Side-chain swaps in a minibinder against a CDGSH iron-sulfur protein

The target was a bacterial CDGSH iron-sulfur domain-containing protein.

Target sequence: MANEVTAREDGPYLVPGTATYTDADGNEQTTSGSMMALCRCGQSSNKPFCDGTHRKVDFKAPAITLKLNEA

Starting binder sequence: GIPPPEVPPLRVNSSLGLSEFYVVDITIKDKNGKERFIFFLYRKNKDGSLQLLFEDYQRPNFKISKKELERYRRIAEEVIRLLQ

Predicted complex (target, then binder):
Amino acid sequence: MANEVTAREDGPYLVPGTATYTDADGNEQTTSGSMMALCRCGQSSNKPFCDGTHRKVDFKAPAITLKLNEA
Amino acid sequence: GIPPPEVPPLRVNSSLGLSEFYVVDITIKDKNGKERFIFFLYRKNKDGSLQLLFEDYQRPNFKISKKELERYRRIAEEVIRLLQ
């Protein structure tokens, strides 16, 4: 799981690990937990992260799993 | 035109070492005037090159040709280069 990137059926991308990013206000943020859920439907109120909106808009997409090789 | 991406790239610590991922979403209007989102997820390799992990869009209610999708992919890559 730690070296895989997935997309859930009808749901978000799942990227293992933690991330840092600069938010819209210019503040550095760090995600918590061991897995990030990224918006796939495009309509999250908290982009780039999934907030569950994909269920509200009936988003449809297949499940995908990618096993990462060393870059 | 194409609006700029809404968020900067993510830097991710993973079991494969530090990796930088870029999420680029592009908003377009379909033939019915409805806003649609096209998503690109890239990983920046250690040599600086970009590896496309996913390109995706809302289905089944939105169809886009391979040529048009490729055009938006190239735009996404240009935006990522500007963020570096």

Every structure and outcome here came from a computed prediction, not from an assay.

1. The first swap, Q58N, shortened a binder loop glutamine that hydrogen-bonded to the backbone of target Cys41 and rested on target Phe59. With Q58N, the binder was predicted to bind less avidly than the starting design, and the swap was dropped. The variant could not be placed reliably on the target. Asparagine keeps the amide but is one methylene shorter, so it may have lacked the necessary reach.

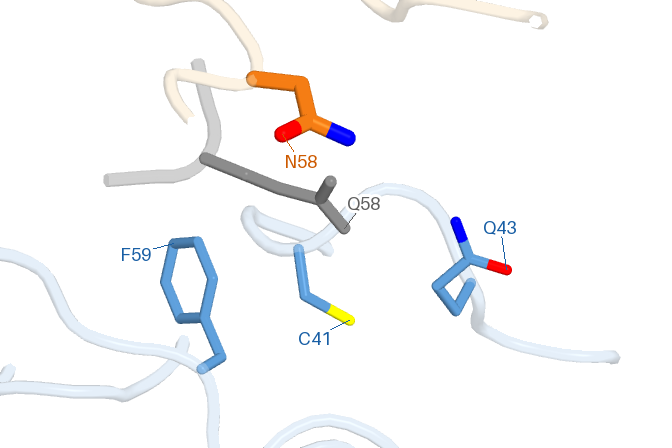
Q58N near target Cys41, Gln43 and Phe59, with the old side chain in gray, the new one in orange and target residues in blue. Each close-up shows one of several predicted models, with close polar atoms joined by dashes; the discussion ignores those that don't recur across predictions.

2. R43P replaced an arginine in the binder's third strand that lay against target Leu68 and Ala71 and hydrogen-bonded to the backbone of target Asn69. The swap weakened predicted binding and was discarded. No dependable complex emerged. Proline lacks a backbone NH and fits strands poorly, so it probably disturbed the sheet as well as removing the arginine's contacts.

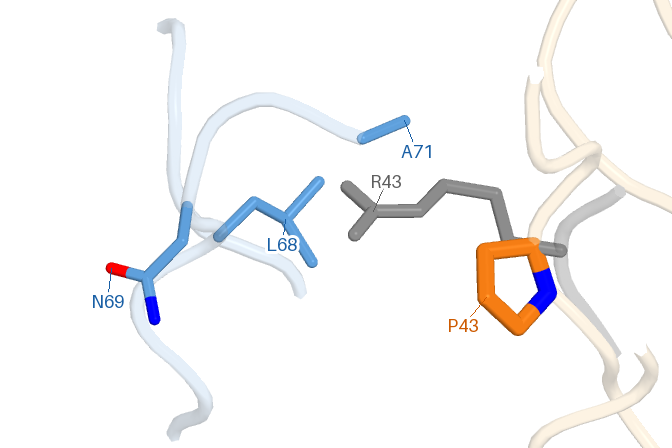
R43P laid onto the earlier design's pose, beside target Leu68, Asn69 and Ala71.

3. L10H changed a leucine in the binder's first strand that nestled among target Tyr21, Leu38 and Pro48. It left the design a weaker binder in the prediction, so the starting design stood. The variant's position was uncertain, but a polar imidazole was plausibly a poor match for this largely nonpolar patch.

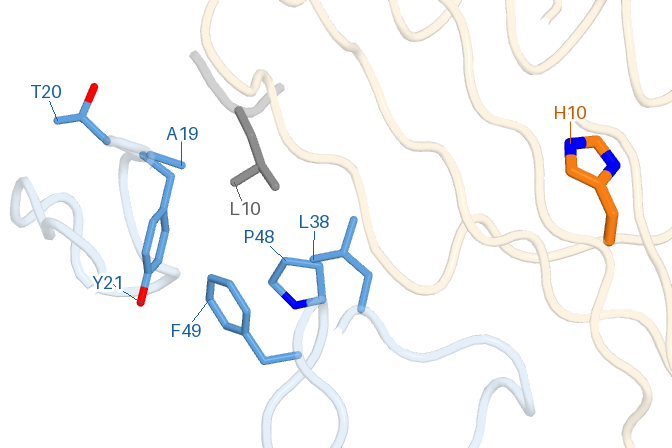
L10H laid onto the earlier design's pose, among target Ala19, Thr20, Tyr21, Leu38, Pro48 and Phe49.

4. P8Y replaced a proline in the same strand that only grazed target Thr22. The prediction was that P8Y strengthened binding, and the variant became the best design so far. Tyr8 lay against target Lys47 and Pro48. Binder Val23 gained contact with target Pro48 as binder Val7 and Leu10 lost it, binder Leu41 met target Leu38, and binder Asp56 formed a hydrogen bond to target Tyr13. The aromatic ring likely offered a broad face to the lysine's aliphatic stem and its neighbor, and losing a proline may also have regularized the strand.

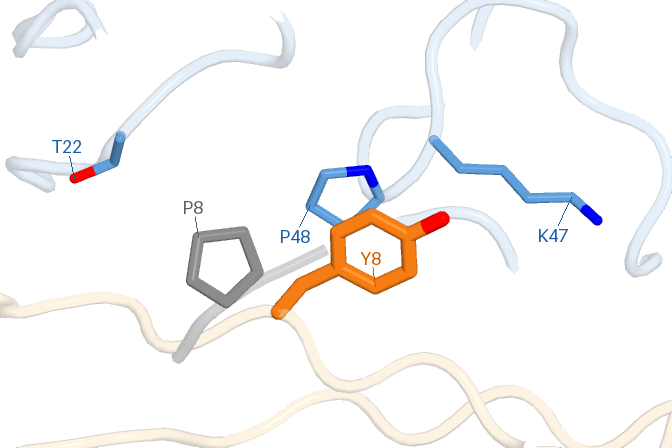
P8Y with target Thr22, Lys47 and Pro48.

5. D25E lengthened an aspartate in the binder's second strand that formed a salt bridge with target Lys47. It rendered the binder far less potent in predicted binding and was set aside. The partners took up no convincing arrangement. Since the charge was unchanged, the length or conformational preference of the side chain was the likely cause.

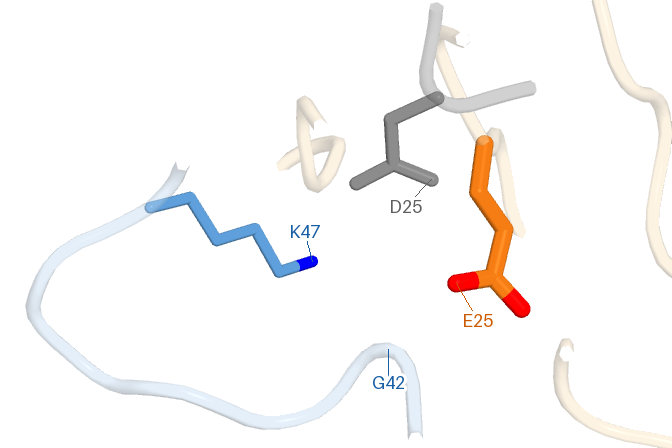
D25E laid onto the earlier design's pose, near target Gly42 and Lys47.

6. F54M exchanged a phenylalanine in the binder's fourth strand that spread across target Val5, Thr6, Ala7, Tyr13, Ile64 and Leu66. With F54M, the binder was expected to bind more avidly, and the swap was kept. Met54 covered a narrower patch of target Val5, Tyr13 and Leu66. Among other shifts, binder Glu6 gained a salt bridge to target Lys47 and binder Leu10 returned to target Pro48, while binder Leu10 and Leu41 withdrew from target Leu38. Flexible methionine may have fitted this hydrophobic surface more comfortably than a rigid ring, despite touching less of it.

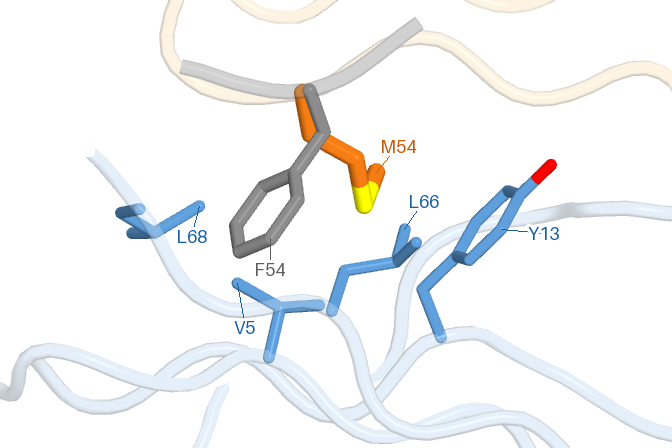
F54M with the old binder laid onto the new pose, beside target Val5, Tyr13, Leu66 and Leu68.

7. E6R reversed the charge of the binder's first-strand glutamate that paired with target Lys47. The swap improved computed binding and was carried forward. Arg6 leaned on that same lysine, bringing two positive charges together where a salt bridge had been. These contacts did not readily explain the gain.

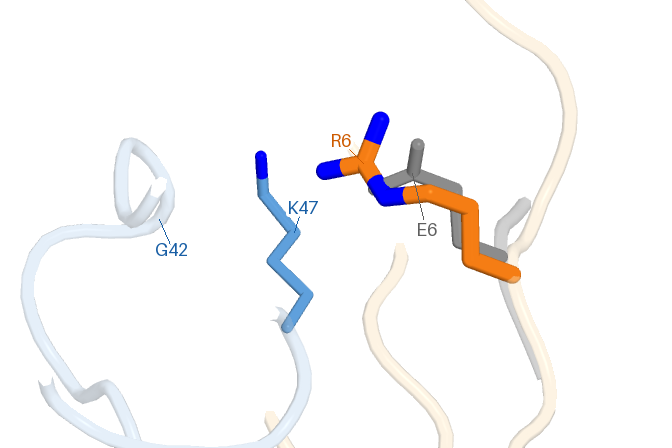
E6R with target Gly42 and Lys47.

8. D25E was tried again, now in a design where binder Asp25 only brushed target Lys47. It left the design a far weaker predicted binder, and the aspartate stayed. Again there was no trustworthy complex to inspect. Because the penalty recurred with no salt bridge to lose, it may have reflected a need for the shorter side chain in the local structure.

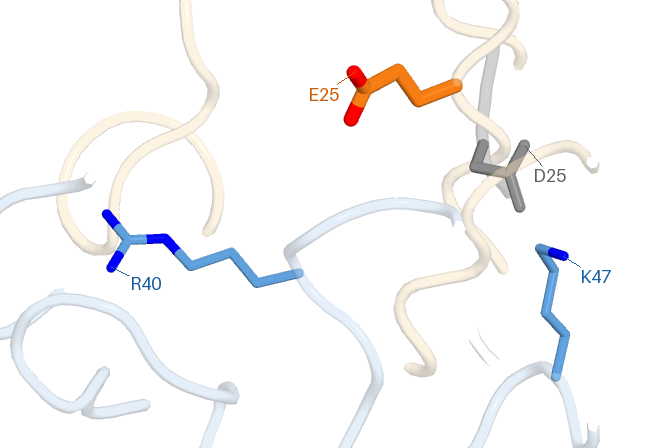
D25E laid onto the earlier design's pose, near target Arg40 and Lys47.

9. L53I altered a leucine in the binder's fourth strand that sat against target Leu68. The computed verdict was that L53I greatly weakened binding, and it was not kept. How the variant would dock was unclear. Isoleucine has the same size but branches next to the backbone, which may have crowded the close approach of the two chains.

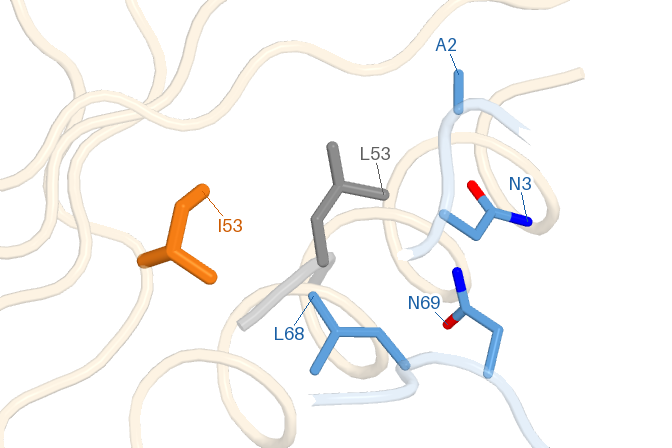
L53I laid onto the earlier design's pose, with target Ala2, Asn3, Leu68 and Asn69.

10. This step combined L10G and L52Y. Binder Leu10 touched target Ala19, Tyr21, Pro48 and Phe49, while the backbone of binder Leu52, in the fourth strand, hydrogen-bonded to target Asn69. The pair rendered the binder far less potent in modelled binding, and both swaps were dropped. No reliable binding mode was found. Glycine presumably stripped away a hydrophobic anchor and loosened the strand, although its effect could not be separated from that of the tyrosine.

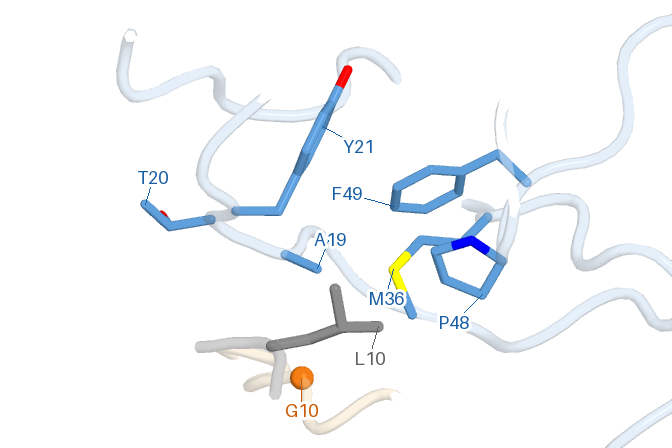
L10G with target Ala19, Thr20, Tyr21, Met36, Pro48 and Phe49.

11. E55V replaced a glutamate in the binder's fourth strand that made only glancing contact with target Leu66. With E55V, the binder was predicted to bind far less avidly, so the best design so far was unchanged. The variant had no well-defined position on the target. So slight an original contact did not explain the loss, which may have arisen within the binder's own fold.

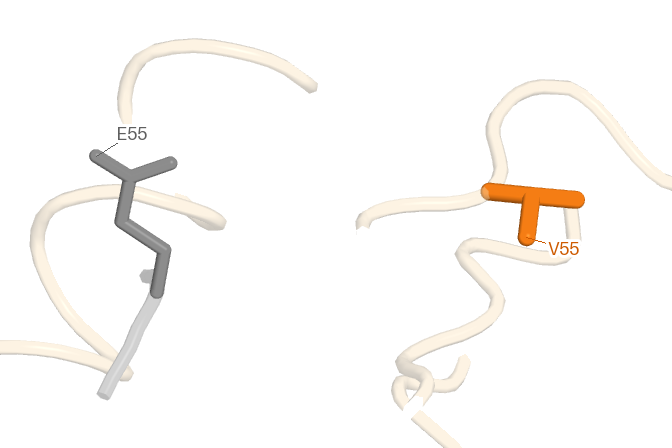
E55V laid onto the earlier design's pose, with no target residue close enough to draw.

12. F21R and F37M came together. Binder Phe21, in the second strand, skimmed target Val15, and binder Phe37, in the third, lay on target Cys41 and Gly42. The pair improved predicted binding, and both were retained. Arg21 lightly touched target Val15, Pro16, Leu68 and Glu70, and Met37 settled against target Arg40 and Gly42. Binder Val12 lost contact with target Gly17, as did binder Leu41 with target Val15. Methionine may have followed the target loop more closely, or arginine may have benefited from the nearby glutamate, but neither swap was tested alone.

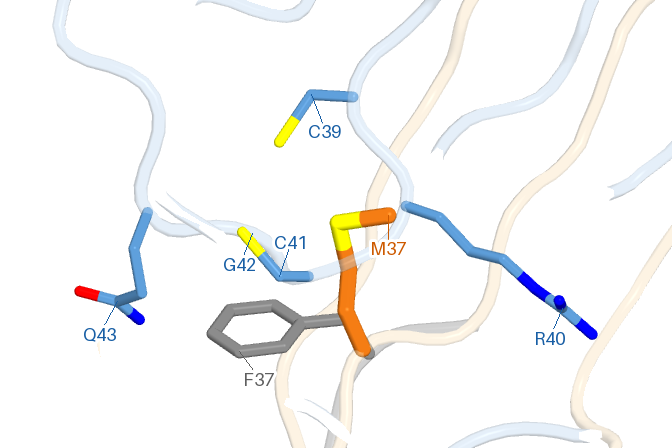
F37M with target Cys39, Arg40, Cys41, Gly42 and Gln43.

13. R6L was paired with R59S. Binder Arg6 sat near the like charge of target Lys47. Arg59, in a binder loop, touched target Phe59 and hydrogen-bonded to the backbone of target Arg40, close to that residue's positive charge. The swaps left the design about as good a binder in the prediction and were not adopted. Leu6 and Ser59 scarcely reached target Lys47 and Pro62, respectively. Binder Gln58 left target Pro62 and Ile64 but gained a hydrogen bond to the backbone of target Arg40. That substitute bond and the relief of repulsion may have offset the lost packing.

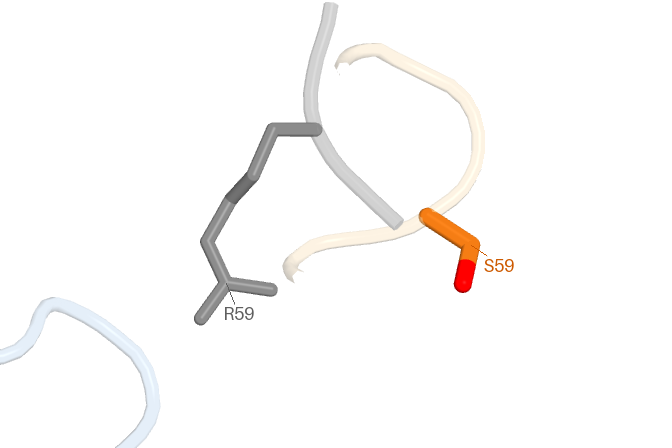
R59S with the old binder laid onto the new pose and no target residue close enough to draw.

14. R43D and M54I changed binder Arg43, by then salt-bridged to target Glu70, and binder Met54, which contacted target Val5, Tyr13, Leu66 and Leu68. The prediction was that the pair greatly weakened binding, and neither was kept. The binder shifted on the target, and its Gln58 and Pro60 lost their packing. Asp43 found no lasting partner, and Ile54 held only target Val5 and Leu66. Repulsion from target Glu70 and the shorter reach of isoleucine could each have contributed.

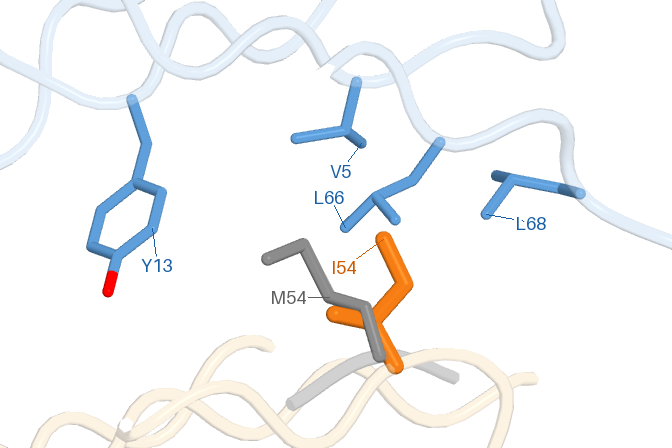
M54I with target Val5, Tyr13, Leu66 and Leu68.

15. L50I altered a leucine in the binder's fourth strand that had no consistent contact with the target. It rendered the binder more potent in computed binding and joined the best design so far. Ile50 likewise made no lasting contact, so the interface offered no explanation. The preference of beta-branched residues for strands may have steadied the sheet.

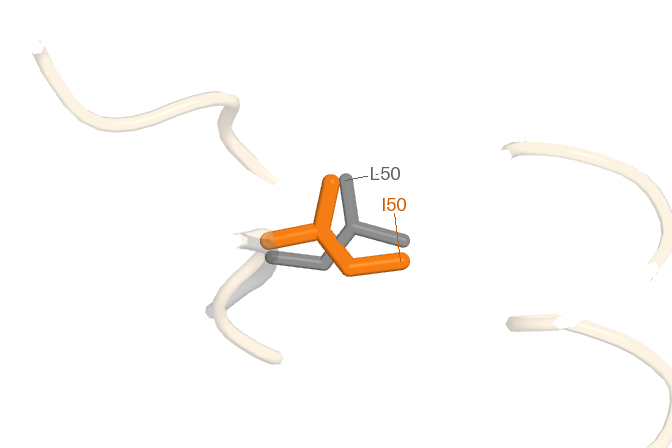
L50I, with no target residue close enough to draw.

16. S14Q enlarged a binder loop serine that lightly touched target Pro16 and Gly17. With S14Q, the binder was expected to bind less avidly, and the serine stayed. Gln14 hydrogen-bonded to the backbone of target Ala2, but binder Leu16 lost its contact with that alanine. The new bond, in competition with water, may have been worth less than the packing it displaced.

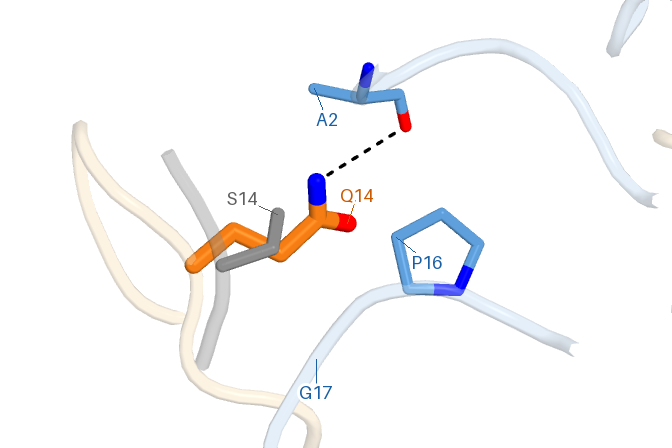
S14Q with target Ala2, Pro16 and Gly17.

17. D56I replaced an aspartate in the binder's fourth strand that touched and hydrogen-bonded to target Tyr13 and formed a salt bridge with target Arg40. The swap sharply weakened predicted binding and was rejected. Ile56 still lay against the tyrosine but made neither polar interaction. Binder Met37 moved from target Arg40 to Lys47, and binder Gln51 lost its hydrogen bond to the backbone of target Asn69. New packing of binder Phe39 on target Cys39 and Pro48 apparently could not make up for the missing carboxylate.

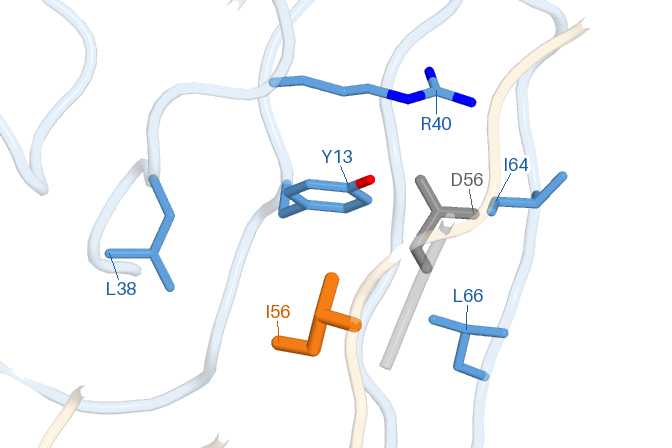
D56I with target Tyr13, Leu38, Arg40, Ile64 and Leu66.

The best design overall came from step 15. It carried E6R, P8Y, F21R, F37M, L50I and F54M, formed a confidently modelled interface, and was predicted to bind far better than the starting design.

Final binder sequence: GIPPPRVYPLRVNSSLGLSERYVVDITIKDKNGKERMIFFLYRKNKDGSIQLLMEDYQRPNFKISKKELERYRRIAEEVIRLLQ

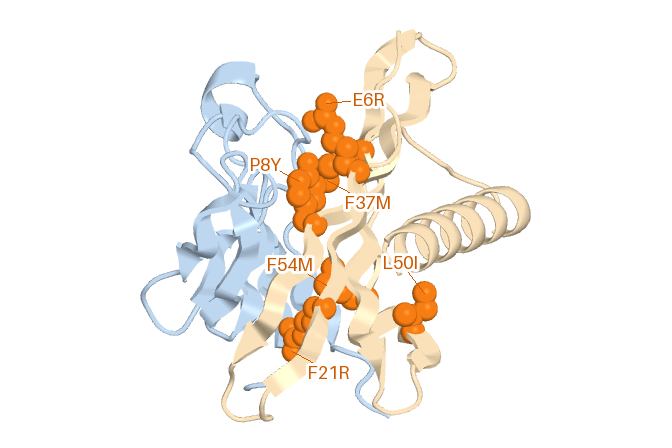
The final complex, with the target in pale blue, the binder in pale orange and the side chains that differ from the start as orange spheres.

Against this target, the predictions favored a binder whose strands made backbone hydrogen bonds in two places: from Arg11 and Asn13 to target Thr20 and Thr18, and from Leu53 to target Asn69. Well-shaped nonpolar groups filled out the interface. The binder did best with tyrosine at 8 against target Lys47 and Pro48, leucine at 10 against target Ala19 and Tyr21, leucine at 53 against target Leu68, and flexible methionine at 54 on target Val5, Tyr13, Leu66 and Leu68. The clearest polar preference was for binder Asp56, which engaged both Tyr13 and Arg40 of the target.

Elsewhere on the binder, the predictions favored keeping Gln58 and Arg43, and supported Arg21 and Met37 as a pair. They also preferred Arg6 to glutamate, Ile50 to leucine and Glu55 to valine, for reasons the contacts did not reveal. Changes to avoid were proline at 43, histidine at 10, glutamine at 14 and a nonpolar replacement at 56, along with the pairs L10G with L52Y and R43D with M54I. Even the conservative swaps D25E, L53I and Q58N lowered predicted binding, which suggested that length and branching mattered as well as chemical class.